# Tuning a nanobody against a YjbQ family protein

The target, a YjbQ family protein from Oscillospiraceae: MKFYETKIDCQKNGVHQITDWVRQCIADSGVKSGIAVISAPHTTSGISLTPYMLHDYDLQDVQIQLDVIVPQRVDYTHQFDTPADAAGHTKSAMMGTNTTLIVEDGKPVLGHSQGIFFYEFDGPRLQKCYLSVYSD

The starting nanobody: DVQLVESGGGLVQAGGSLGLSCAASGTTLRAKNQGWYRQAPGKQREMVATSYTEYMWSYADSAKGRFTISRDNAKNTVYLQMNSLKPEDTAVYYCNYRRMTGDGDPVDYWGQGTQVTVSS

Modelled complex:
């Protein structure tokens, strides 16, 4: 197993592309065939594979639709922090905080136009993101 | 053609500080992967600090808490501030720019290096 970490200075309710970091780590690992696991172990973070060749506002559509499903309100049971933090917990749980990638030919297998994105549903906040790469 | 020019190396006493800079030409460094690597005599080149974007970075364990990578996109320059220097930090320090091709293969561009010597 090869292990990598990065720090991300997240914007409030921000989306941050991590595709090239993931590609670089897999290349540096020397693993040609296997899997890679991305982890964002934070209560307001999320990881997604979404199109990255669209306009910036298209990358925000995921967050817009999450706000429709999980609105920021004071009626959450978690009320020690802001309403944005409480909604962020639910958004994080819905999106998920990790993903697994197939590694082939020393690269992550991504669909046409797929990028890898790190979400901060509250923030602004300094976050860590982890990547583990395993050979077959 | 991409060119990287390091500066700021020199001789410094243990416990001292030194700032390195790397000016780039032939490309814009905004939102691009730049790093600092070092090579001591008889050792392999190792990563010291990498800035993947304006908001995303990593440090080697030997550098954490002592070194800081930063950018000035207006000057097309990346910096490495080195504090609390130790004799084991003595090495040639290289600036790196890494570009991912359309096939996802990395292409590295290197500067010529700048010597850092830390005396006791």
């Amino acid at each position: 197993m090869k292990f990598y970490e990065t720090k991300i200075d997240c914007q409030k309710n921000g989306v941050h592309q991590i595709t090239d970091w993931v590609r670089q780590c897999i290349a540096d690992s020397g693993v040609k065939s296997g899997i890679a696991v991305i982890s964002a172990p934070h209560t307001t973070s999320g990881i997604s594979l979404t199109p990255y060749m669209l306009h910036d506002y298209d990358l925000q559509d995921v967050q817009i639709q999450l706000d429709v499903i999980v609105p920021q309100r004071v009626d959450y049971t978690h009320q020690f922090d802001t309403p944005a933090d409480a909604a962020g917990h639910t958004k994080s749980a819905m999106m998920g905080t990790n993903t697994t990638l197939i590694v082939e030919d020393g690269k992550p297998v991504l669909g046409h136009s797929q990028g890898i994105f790190f979400y901060e549903f509250d923030g602004p906040r300094l976050q860590k993101c982890y990547l583990s790469v395993y050979s077959d | 053609d991409v060119q990287l020019v390091e500066s700021g190396g020199g001789l410094v006493q243990a416990g001292g500080s030194l700032g390195l800079s790397c000016a780039a030409s032939g490309t814009t460094l905004r939102a691009k992967n730049q790093g600092w690597y070092r090579q001591a005599p008889g050792k392999q080149r190792e990563m010291v600090a990498t800035s993947y974007t304006e908001y995303m970075w990593s440090y080697a364990d030997s550098a954490k808490g002592r070194f800081t990578i930063s950018r000035d996109n207006a000057k097309n320059t990346v910096y490495l501030q080195m504090n609390s220097l130790k004799p084991e930090d003595t090495a040639v320090y290289y600036c790196n720019y890494r570009r991912m091709t359309g096939d996802g293969d990395p292409v590295d561009y290197w500067g010529q290096g700048t010597q850092v010597t830390v005396s006791s």

The site spans the target's strand residues E5 to D9, Q17 and L126, helix residues D20, W21, R23, Q24, A27 and D28, and loop residues I18 and K107. Numbering is sequential along each chain, with no antibody scheme. All structures, and all verdicts on whether binding rises, falls or holds, come from computation rather than experiment. Each mutant alters the nanobody and is compared with the reference, the best design so far.

## The CDR2 and CDR3 loops

What does M100H do in CDR3? The starting design has no reliable pose, so M100 has no assignable contacts. The mutant is predicted to bind more weakly. It also lacks a reliable pose, leaving the cause unclear.

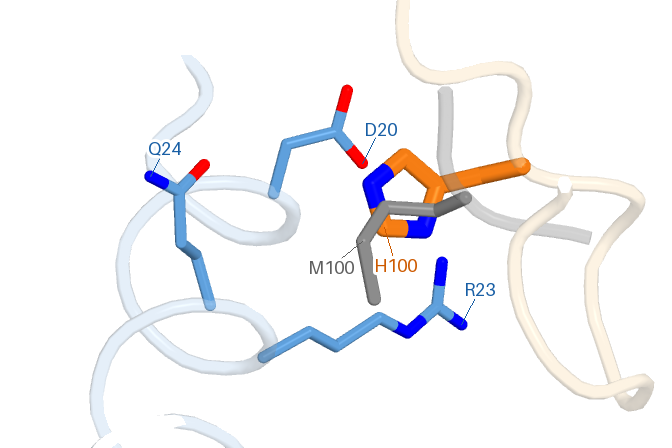
M100H near target D20, R23 and Q24, with the old side chain gray, the new one orange and target residues blue. Here and below, any dashes link polar atoms that lie close in one sampled model; some don't hold up in repeat predictions, and the text doesn't count them.

How does M56N fare in CDR2? The partners of M56 are likewise unknown. The mutation is predicted to be deleterious. It makes the side chain shorter and more polar, but no trustworthy pose emerges to explain the result.

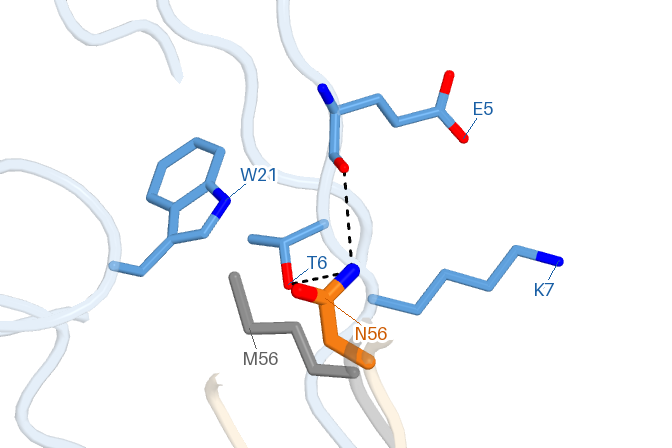
M56N near target E5, T6, K7 and W21, with the old binder overlaid on the new pose.

What about Y52F/D103L, which changes two more residues without known contacts? This mutant is predicted to bind much more tightly and becomes the reference. A pose now emerges, with F52 against target D20, W21 and Q24, and L103 against target H112. Shedding a hydroxyl and a charge may make these positions easier to bury, though neither mutation can be credited alone.

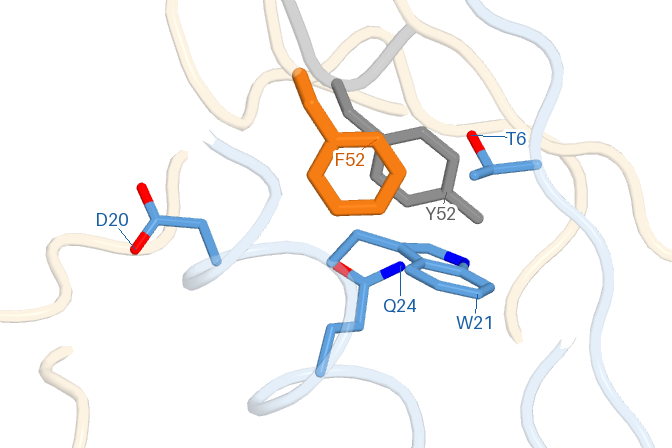
Y52F beside target T6, D20, W21 and Q24.

## Along the target's strand and helix

What follows from N33E/S58D? N33, in CDR1, hydrogen bonds to target D20, while S58 bonds to target T6, W21 and the E5 backbone. The pair is predicted to be strongly deleterious, and the pose becomes unreliable. Both new carboxylates would lie near acidic target residues, so repulsion is plausible.

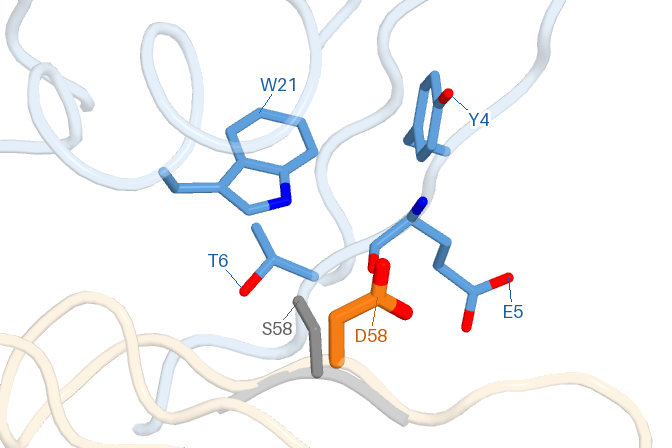
S58D near target Y4, E5, T6 and W21, overlaid on the earlier pose.

How does T50H/Y55H compare? T50 hydrogen bonds to target Q24. Y55 rests against target I8, D9 and H16, and pairs backbones with D9. The mutant is predicted to bind more weakly. H50 touches Q24 without the hydrogen bond, and H55 loses I8. Either loss could outweigh a new salt bridge from binder R98 to target D20.

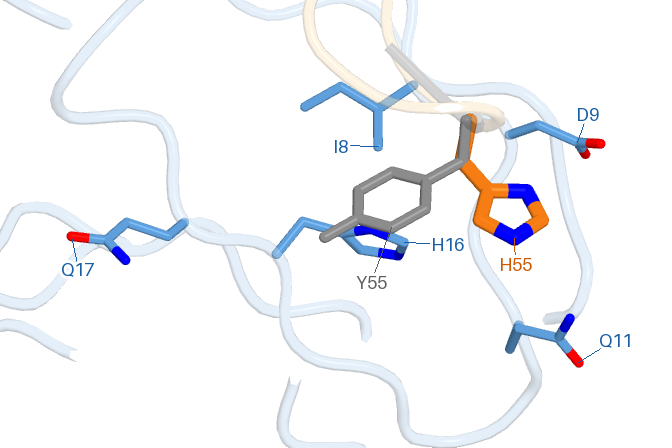
Y55H beside target I8, D9, Q11, H16 and Q17.

What happens with Y55P, at the same residue that pairs with target D9? Binding is predicted to be much weaker, with no dependable pose. Proline lacks an amide hydrogen and restricts the backbone, so it probably disrupts the pairing.

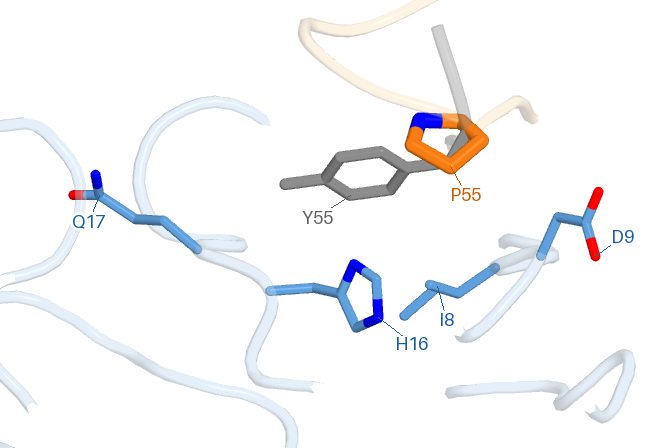
Y55P beside target I8, D9, H16 and Q17.

What is the effect of G102R, where the glycine backbone hydrogen bonds to target R23? The mutation is predicted to be deleterious. R102 finds no lasting partner, and the bonds from binder N33 to D20 and S58 to W21 disappear, although N33 gains one to Q24. Glycine's flexibility may help seat the loop.

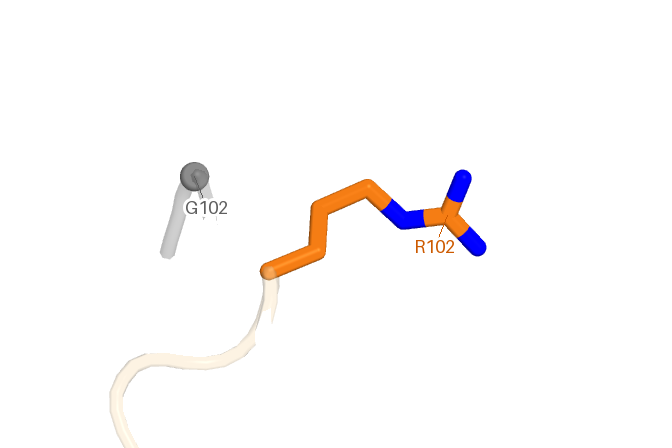
G102R, with no target residue close enough to draw.

And Y55E/G102A, replacing the tyrosine on target I8, D9 and H16 and the glycine bonded to R23? This mutant is predicted to bind more weakly. E55 keeps the backbone pairing but packs only against H16, A102 makes no persistent contact, and binder N33 loses its bond to D20. Either mutation could be responsible.

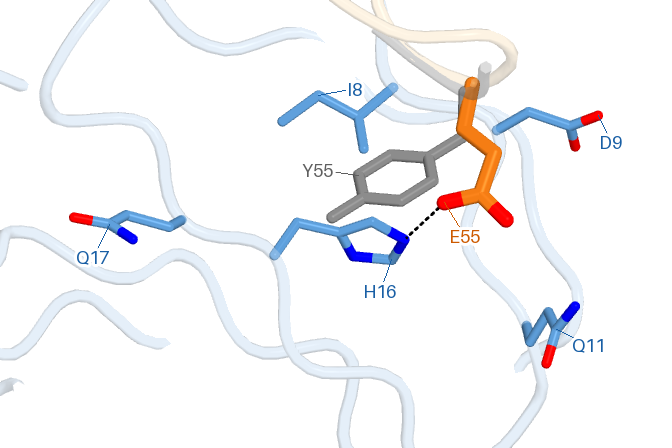
Y55E beside target I8, D9, Q11, H16 and Q17.

What does M100Y do, now that M100 lies against target D20 and R23? It is predicted to be beneficial and joins the reference. Y100 keeps both contacts and adds a hydrogen bond to the target's Q24 backbone, though binder D105 now nears the target's like-charged D105. Tyrosine may offer a reach that the shorter histidine, tried in the starting design, lacks.

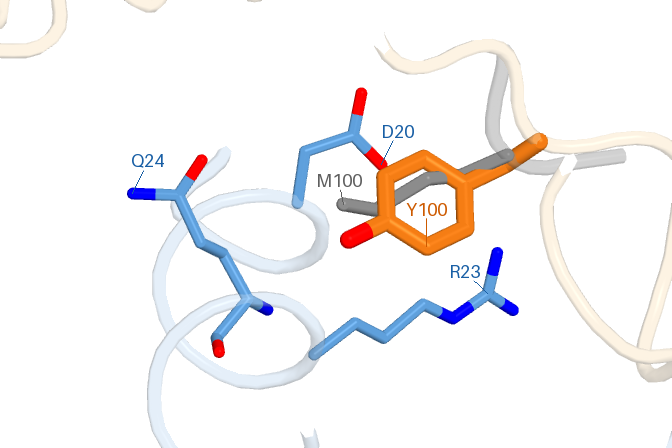
M100Y beside target D20, R23 and Q24.

## Around CDR2

How does T50N/S58P fare? T50 hydrogen bonds to target Q24, and S58 to target E5, T6 and W21. The mutant is predicted to bind much more weakly and has no convincing pose. Proline removes serine's hydroxyl and amide hydrogen, but its share of the damage cannot be separated from asparagine's.

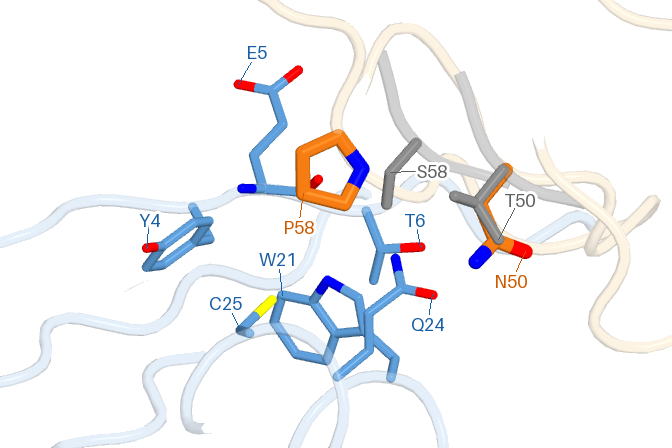
S58P/T50N near target E5, T6, W21 and Q24, overlaid on the earlier pose.

What comes of Y55T/M56V? Here Y55 touches target I8 and H16 and pairs with D9, while M56 lies against target T6, I8, I18 and W21. The pair is predicted to be deleterious. T55 keeps the pairing and hydrogen bonds to H16 but loses I8, V56 loses W21, and binder S58 loses its bonds to E5 and T6. These shorter, branched side chains may cover the surface less well.

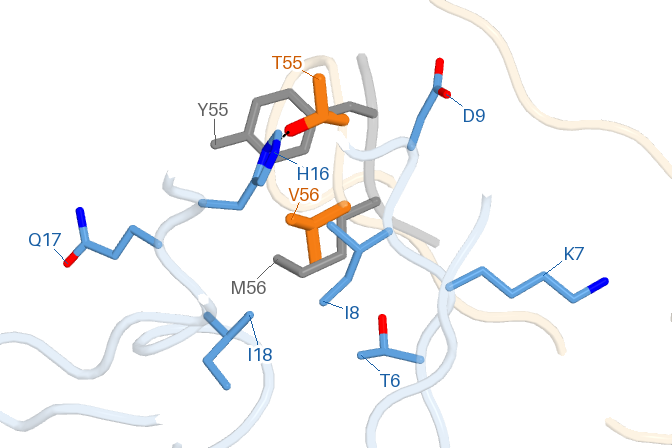
M56V/Y55T beside target T6, I8, D9, H16 and I18.

## Across the three loops

What does P106A do, given that this CDR3 proline has no lasting target contact? The mutant is predicted to bind more tightly and becomes the reference. A106 has no such contact either. The two D105 residues separate, and binder G102 gives up its bond to R23. A loosened loop may relieve charge repulsion, but the contacts do not settle this.

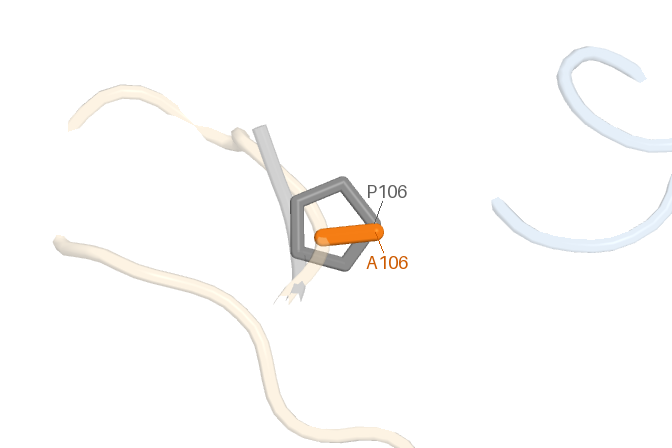
P106A, with no target residue close enough to draw.

What does M56V do alone, with M56 now against target T6, I8 and I18? It is predicted to be deleterious. V56 keeps I8 and I18 but loses T6. Binder S58 loses its bond to T6, and binder Y37 switches from D28 to Q24. Methionine's length probably fills this patch better.

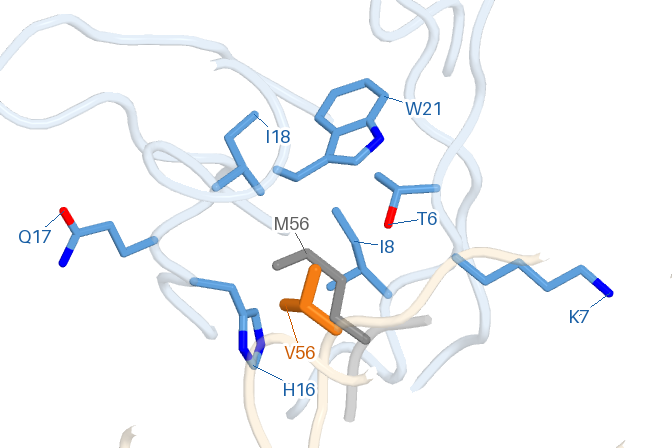
M56V beside target T6, I8, I18 and W21.

And T50N alone, replacing the threonine that bonds to and rests on target Q24? Binding is predicted to be much weaker. N50 only grazes Q24, and the bonds from binder Y37 to D28 and S58 to E5 and T6 vanish. Since histidine also misses the Q24 bond, threonine's hydroxyl seems particularly well placed.

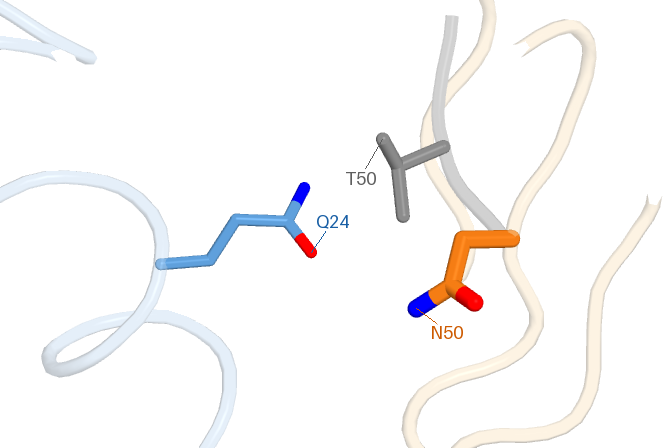
T50N beside target Q24.

What about N33V, where the asparagine touches and hydrogen bonds to target D20? The mutation is predicted to be strongly deleterious. V33 still touches D20, but its side chain cannot hydrogen bond, and the backbone pairing of binder W57 with target K7 also goes. The carboxylate apparently needs a donor here, which glutamate would not supply either.

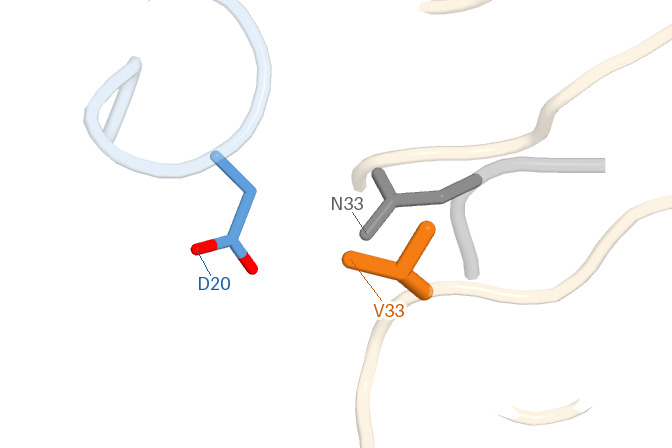
N33V beside target D20.

## The whole interface

The best design, Y52F/M100Y/D103L/P106A, has a confidently modelled interface and is predicted to bind much more tightly than the start.

Its sequence: DVQLVESGGGLVQAGGSLGLSCAASGTTLRAKNQGWYRQAPGKQREMVATSFTEYMWSYADSAKGRFTISRDNAKNTVYLQMNSLKPEDTAVYYCNYRRYTGLGDAVDYWGQGTQVTVSS

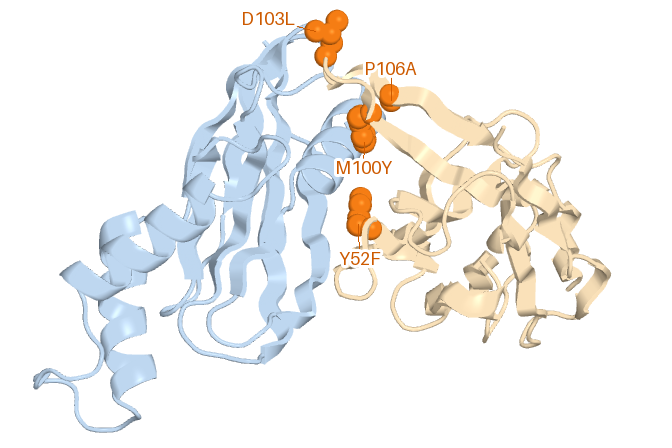
The final complex, with the target pale blue, the binder pale orange and the mutated side chains as orange spheres.

Along the target's helix, the predictions favor a neutral donor at binder position 33 for D20, threonine at 50 for Q24, and aromatic rings at 52 and 100. Along the strand, they favor tyrosine at 55, a long hydrophobic side chain at 56, and backbone pairing through 55 and 57. S58 supplies a small hydroxyl, though it is never mutated alone. Salt bridges from binder K64, R98 and D105 to target E5, D28 and K107 complete the model but remain untested.

In CDR3, the predictions favor glycine at 102 and alanine over proline at 106, while L103 is supported only together with F52. They argue against proline in the strand-pairing stretch, smaller residues at 55 or 56, loss of the hydrogen bonds at 33 or 50 and, more tentatively, new acidic side chains near target E5, D9 or D20.